# Shaping a minibinder against a putative transcriptional regulator from Bacillota

The binder covers a surface of this Bacillota protein made of helices, with neighbouring strands and loops. Exposed aromatic rings sit there among several lysines and arginines. All structures and binding effects described here are computed, not measured in a laboratory.

Target sequence: MIEDMIENADCPCHGTNLEKLIHPAILTLLMAEELHGYSIVKKLPENCMLQGRKPDPSGVYRCLKSMEQQGYVTSVWNISNPGQAKRLYRITDDGIRCLQTWINTLEDYYRSLGLFLSFAKNAVLNNTADNNKEDHPH

Starting binder, 72 residues: GEDDDDFTPEDFAFMLEDMYEYYGDEDSKKEFEKIVRMFIKKSGSKKALKKFAKYYPEDFREFLEEFLAKND

In silico complex, binder last:
């Protein structure tokens, strides 16, 4: 439902619940390349779904752990010199199928959101309608 | 999602190593410090974190020990 995609953690008026879409955003990043977890945190704000907001790193790592447990991502240790092993995440075949399902779900929610937005806009316009604007030529 | 009970001390130590390369960034510094506090809360001790850190690069281990001493 529309409310499942719109969660508000802070202020109800700002629609900050777009962070709920972190799962498909992570899978999308991993379609292009293998990344360690904090690289994913840094790259997520460039995704328009977060509106440039930096996500909480523990939330991102929680999502990665959950998706790995579910088989949608896997990780390997990449040993780099000088002296650091990095855990690199990659999307699995099941993860790709999961992302495709997310895309279908998001398309359905997009249509529902569009209908709701039209409903909400009309309610505001009807409540604040000003006949002067109706006489304005375009 | 605020279920931090899903993370083991090893998970937090893993996160800290990832974040260390970005510690110069002010936002990353705040996030690193938050994760250290969560690790200590979960493990019950700074000693546990130092135990995991001995497998990491020397500069990260030294940084972490200085950080823990400063943030008592």
């Amino acid at each position: 439902m529309i409310e499942d995609m719109i969660e508000n953690a802070d202020c109800p008026c700002h629609g900050t619940n777009l962070e709920k879409l972190i799962h498909p955003a992570i899978l999308t990043l991993l379609m292009a390349e293998e990344l360690h977890g904090y690289s994913i945190v840094k790259k997520l704000p460039e995704n328009c779904m977060l509106q440039g907001r930096k996500p909480d790193p523990s939330g991102v790592y929680r999502c990665l752990k959950s998706m790995e447990q579910q088989g949608y991502v896997t990780s390997v240790w990449n040993i780099s010199n000088p002296g650091q092993a990095k855990r690199l995440y990659r999307i699995t075949d099941d993860g790709i199928r999961c992302l495709q399902t997310w895309i279908n779900t998001l398309e359905d929610y997009y249509r529902s959101l569009g209908l709701f937005l039209s409903f909400a806009k009309n309610a505001v316009l009807n409540n604040t309608a000003d006949n002067n604007k109706e006489d304005h030529p375009h | 999602g605020e279920d931090d009970d899903d993370f083991t001390p090893e998970d937090f130590a893993f996160m800290l190593e990832d974040m260390y390369e970005y510690y110069g960034d002010e936002d990353s510094k705040k996030e690193f410090e938050k994760i250290v506090r969560m690790f200590i809360k979960k493990s019950g001790s700074k000693k546990a974190l130092k135990k995991f850190a001995k497998y990491y690069p020397e500069d990260f281990r030294e940084f972490l020990e200085e950080f823990l001493a400063k943030n008592d």

Each candidate is built from and compared with the reference, the best design so far. Replacements are always in the binder.

## Candidate 1: D4E, F7E

This pair is predicted to be damaging. In the reference, D4 forms a salt bridge with the target's R62, and loop residue F7 lies against the target's S58, Y61, R62 and K65. The candidate cannot be placed reliably, perhaps because glutamate cannot supply the ring's broad packing surface.

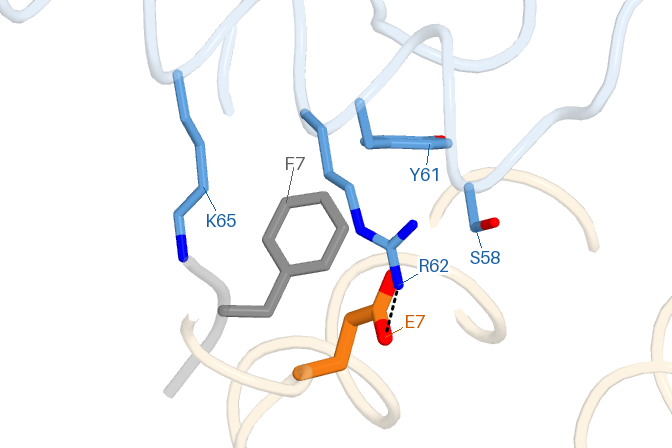
F7E near target S58, Y61, R62 and K65, with the old side chain gray, the new one orange and target residues blue. Only one of the repeated predictions is pictured each time, with dashes for its possible hydrogen bonds; the discussion ignores those that don't recur across predictions.

## Candidate 2: E2N, E31P

Together these are predicted to be damaging. E2 has no lasting contact, but E31, in helix 3, hydrogen-bonds to the target's Y38, pairs with its K54 and touches its P57. Proline lacks the carboxylate and can distort a helix, which may explain why no dependable binding mode emerges.

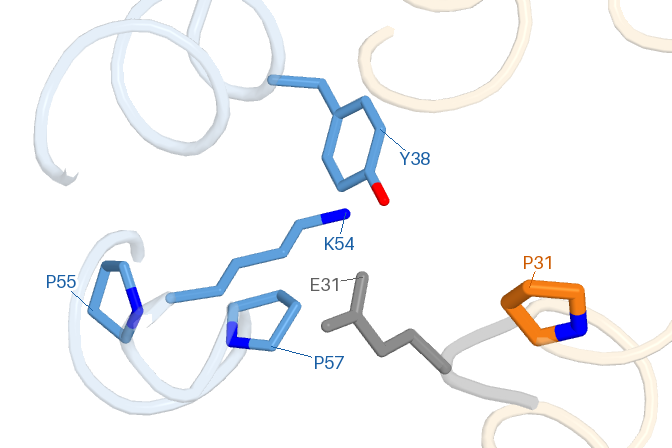
E31P overlaid on the reference pose, with target Y38, K54, P55 and P57.

## Candidate 3: D11E, D18A, D27N, E31A

The set is predicted to be damaging. D11 pairs with the target's K65, D18 engages its Y61 and K86, and D27 grazes its K54. The alanines strip polar groups from both D18 and E31, a plausible reason the docking becomes uncertain.

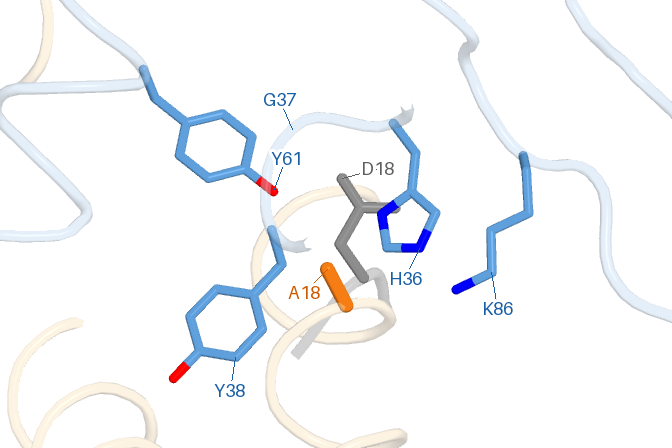
D18A overlaid on the reference pose, with target H36, G37, Y38, Y61 and K86.

## Candidate 4: D6F, R61Q

These replacements are predicted to be advantageous, and both are carried forward. In helix 1, F6 keeps the backbone hydrogen bond to the target's K65 and adds packing against that residue and R62, whose long side chains can support a ring. The binder's position 61 makes no steady contact either way. Elsewhere, the binder's D18 gains a hydrogen bond to the backbone of target G37, while its P57 leaves target Q84.

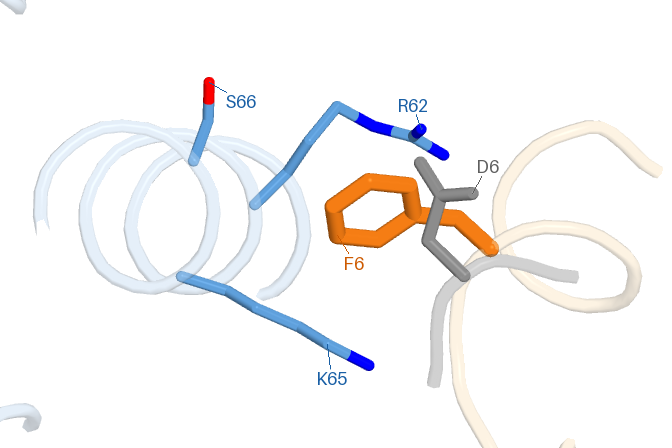
D6F beside target R62, K65 and S66.

## Candidate 5: D3Y, D11W

This combination is predicted to be severely damaging. D3 hydrogen-bonds to the target's S58 and pairs with its R62, while D11 pairs with its K65. Bulky neutral rings cannot form those salt bridges, and the model finds no convincing complex.

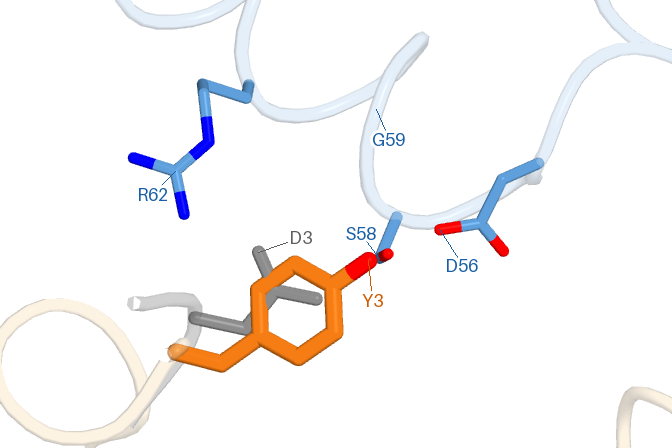
D3Y overlaid on the reference pose, with target D56, S58, G59 and R62.

## Candidate 6: F6D, S28A

The pair is predicted to be strongly damaging. D6 retains the backbone bond but loses the packing on the target's R62 and K65. A28 still touches the target's Y38 but lacks the hydroxyl that bonded to it and to K42. The binder's D3, E31 and K34 also lose polar contacts, so the interface appears to loosen broadly.

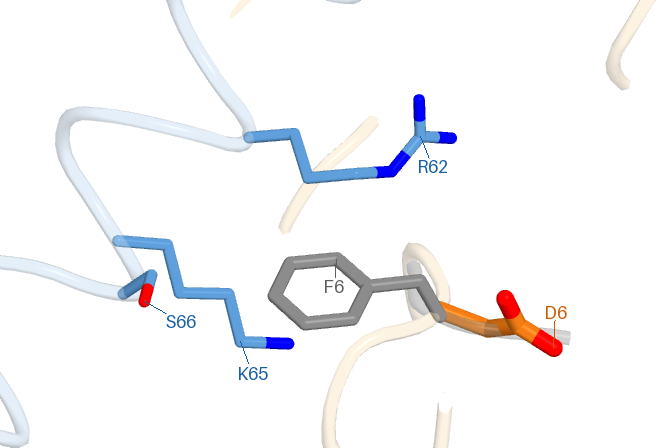
F6D beside target R62, K65 and S66.

## Candidate 7: E17P, M19L

These helix 2 replacements are predicted to be very damaging. E17 engages the target's K86, and M19 rests on its Y38. The candidate's placement is unreliable. Proline may disrupt this central helix, although leucine's different shape could also matter.

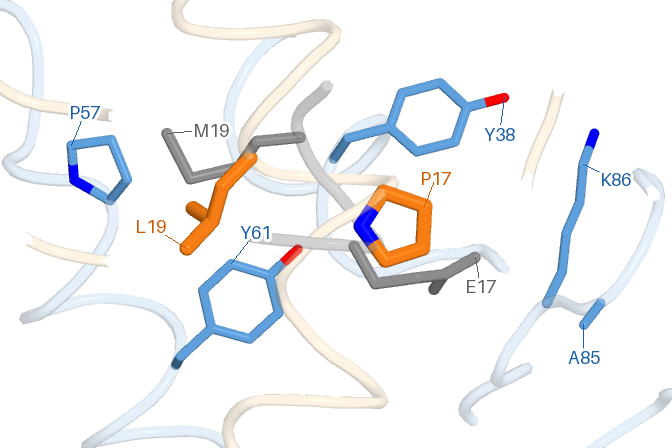
M19L and E17P with target Y38, P57, Y61, A85 and K86.

## Candidate 8: S28Y, E31N

Combined, these are predicted to be severely damaging. S28 and E31 both hydrogen-bond to the target's Y38. Tyrosine may crowd the space serine occupies, and asparagine has no charge to offer the target's K54. No clear binding arrangement remains.

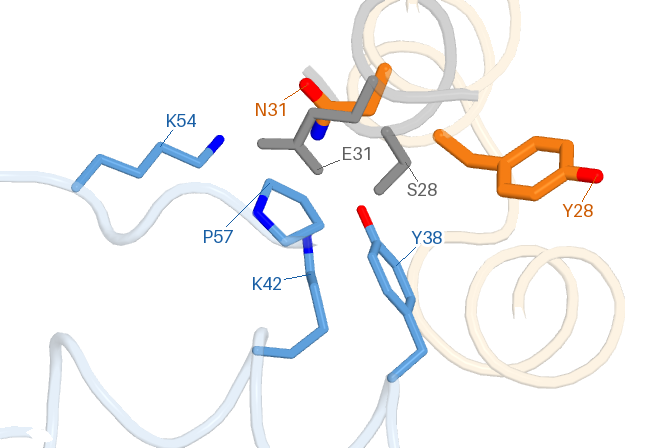
E31N and S28Y overlaid on the reference pose, with target Y38, K42, K54 and P57.

## Candidate 9: E17V, E26P

This pair is predicted to be advantageous and enters the reference. V17 gives up the salt bridge and backbone hydrogen bond to the target's K86, only brushing it and A85. Position 26 has no steady contact, and the binder's Y22 loses target H36 and S39. The contacts do not explain the gain, though proline may steady the start of helix 3.

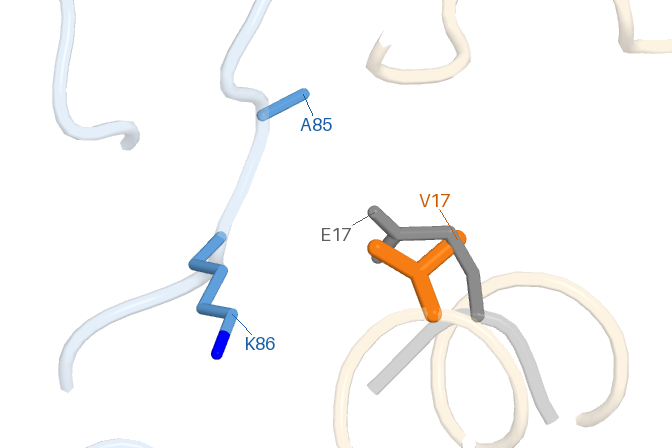
E17V beside target A85 and K86.

## Candidate 10: D3E, D11G

These are predicted to be highly damaging, and the binder's position becomes uncertain. Glutamate keeps D3's charge but may overshoot the target's S58 and R62. Glycine removes the salt bridge to the target's K65 and tends to weaken helices.

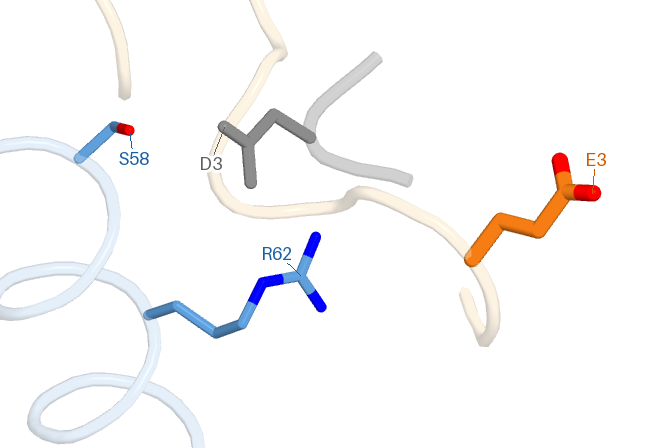
D3E overlaid on the reference pose, with target S58 and R62.

## Candidate 11: F14M, D18Y, E21Y, E31Y

The set is predicted to be severely damaging. F14 lies against the target's W77, D18 fits among its H36, G37 and Y61, and E21 and E31 pair with its K86 and K54. Added bulk and lost negative charge could both explain the lack of a credible complex.

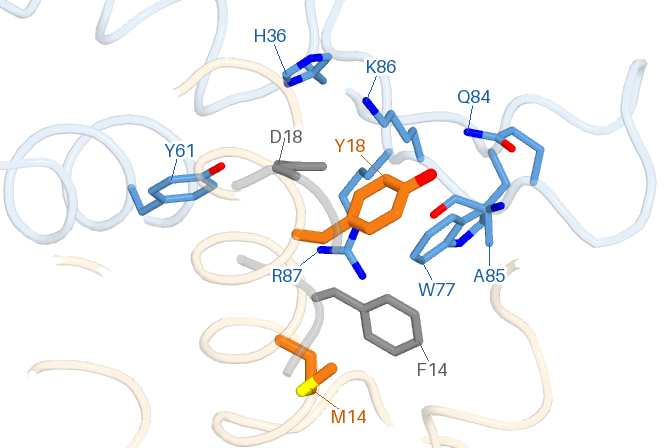
D18Y and F14M overlaid on the reference pose, with target H36, Y61, W77, Q84, A85, K86 and R87.

## Candidate 12: D18H, M19L

This combination is predicted to be very damaging, leaving the docking unresolved. Histidine probably cannot reproduce D18's hydrogen bonds to the target's G37 backbone and Y61. M19L, facing the target's Y38, also appears in candidate 7, but never alone, so its share is unknown.

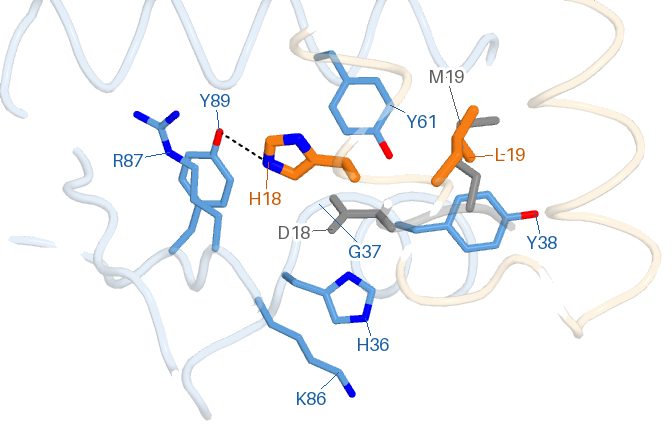
D18H and M19L with target H36, G37, Y38, Y61, K86, R87 and Y89.

## Candidate 13: P9L, D11E, M19I, E31D

These replacements are predicted to be advantageous, and all are kept. E11 preserves the salt bridge to the target's K65 and also packs along it. I19 maintains contact with the target's Y38. The shorter D31 retains its predecessor's contacts and now lies against Y38 too. Position 9 makes no steady contact. Similar chemistry with a closer fit may explain the gain, but no replacement is isolated.

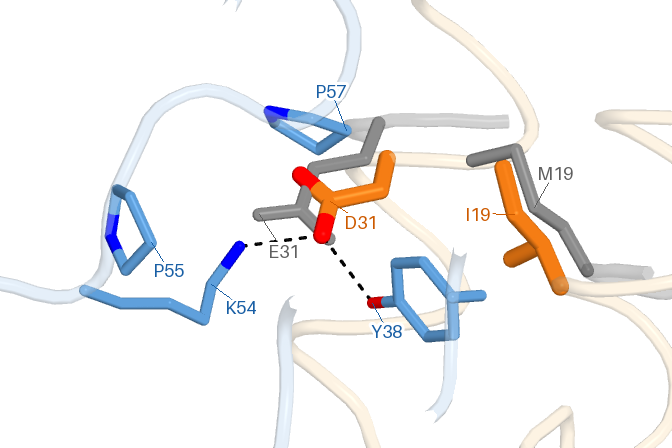
E31D and M19I with target Y38, K54, P55 and P57.

## Candidate 14: E11P, E21Q

The pair is predicted to be strongly damaging. E11 pairs with the target's K65, while E21 pairs with its K86 and hydrogen-bonds to its H36. Both charges disappear and proline may strain helix 2, consistent with a complex that cannot be modelled reliably.

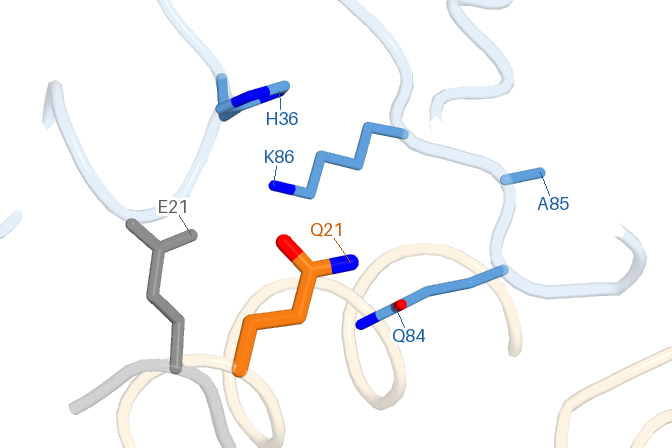
E21Q with target H36, Q84, A85 and K86.

## Candidate 15: E11A, F14L, D31G, Y55N

Together these are predicted to be severely damaging, with no trustworthy placement. Alanine and glycine remove the partners of the target's K65 and K54, and leucine offers its W77 no aromatic ring. Y55 only skims the target's G83 to A85 loop.

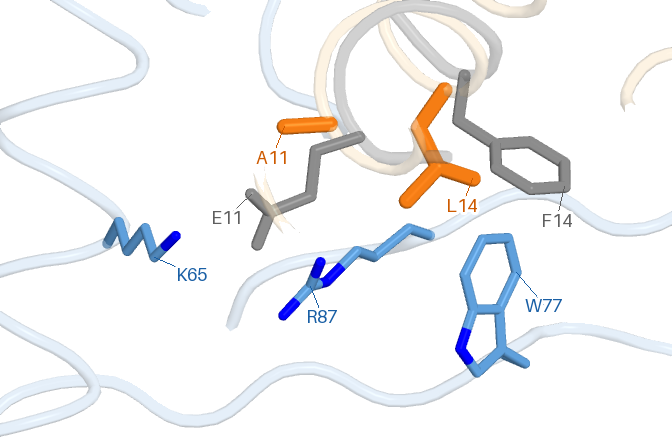
E11A and F14L overlaid on the reference pose, with target K65, W77 and R87.

## Candidate 16: F7H, E11A

These are predicted to be highly damaging. F7 covers the target's Y61, R62 and K65, and E11 also holds K65. A smaller, more polar ring and a missing charge probably weaken the same patch, and the binding mode is left in doubt.

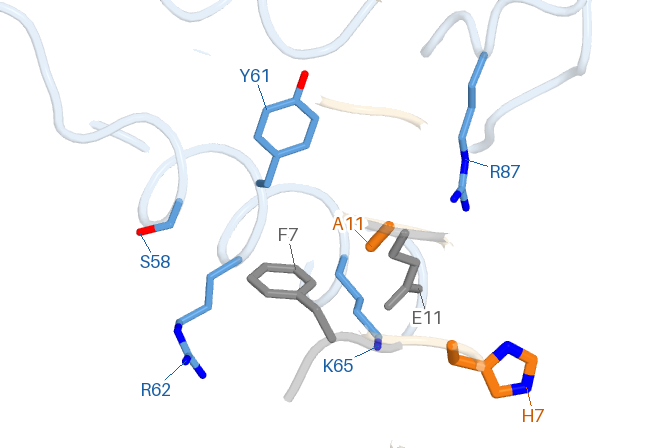
F7H and E11A overlaid on the reference pose, with target S58, Y61, R62, K65 and R87.

## Candidate 17: F6V, F14E

This pair is predicted to be damaging. V6 keeps the backbone bond and touches the target's R62, but neither it nor E11 now packs against K65. E14 still contacts the target's W77 and gains a salt bridge to its R87, apparently too little to offset the loss of the rings.

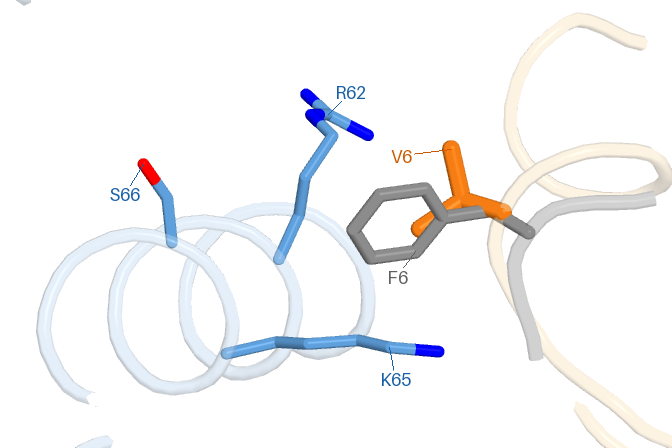
F6V beside target R62, K65 and S66.

## Candidate 18: D31I, Y56T

The combination is predicted to be severely damaging, and no reliable complex results. Isoleucine cannot make D31's hydrogen bond to the target's Y38 or its salt bridge to K54. Y56 only grazes the target's G83, making position 31 the likelier cause.

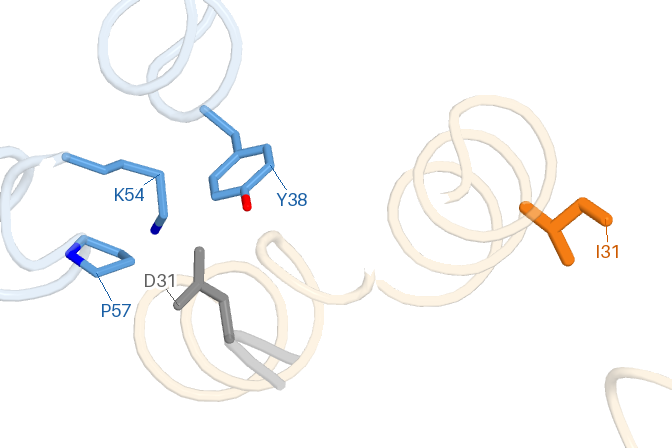
D31I overlaid on the reference pose, with target Y38, K54 and P57.

## What the target wants from a binder

The best design is candidate 13, carrying D6F, P9L, D11E, E17V, M19I, E26P, E31D and R61Q. It is predicted to bind far better than the starting design, and its interface is modelled with confidence.

Final sequence: GEDDDFFTLEEFAFMLVDIYEYYGDPDSKKDFEKIVRMFIKKSGSKKALKKFAKYYPEDFQEFLEEFLAKND

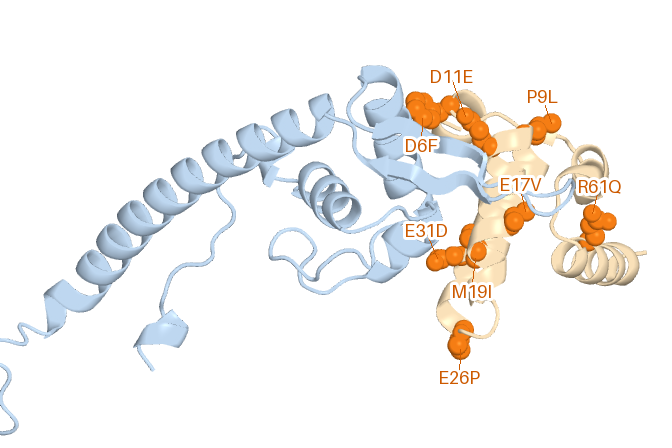
The final complex, with the target pale blue, the binder pale orange and side chains that differ from the start as orange spheres.

The predictions favor aromatic packing surrounded by well-placed acids. The binder's F6 and F7 cover the target's R62 and K65, F7 and M15 meet its Y61, and F14 meets its W77. The target's Y38 takes hydrophobic contact from binder I19 and Y22, and hydrogen bonds from the small S28 and D31.

Acids are favored at binder positions 3, 11, 21, 25 and 31, facing the target's R62, K65, K86, K42 and K54 respectively. A compact aspartate at binder position 18 suits the target's H36 and Y61. Not every salt bridge is needed, since the one from binder position 17 is lost in an improved design.

Since the replacements come in groups, these preferences are inferences. The predictions argue against neutralizing the acids at binder positions 11, 18, 21 and 31, replacing the interface phenylalanines, enlarging positions 18 or 28, and putting proline or glycine at contact positions in helices 2 and 3.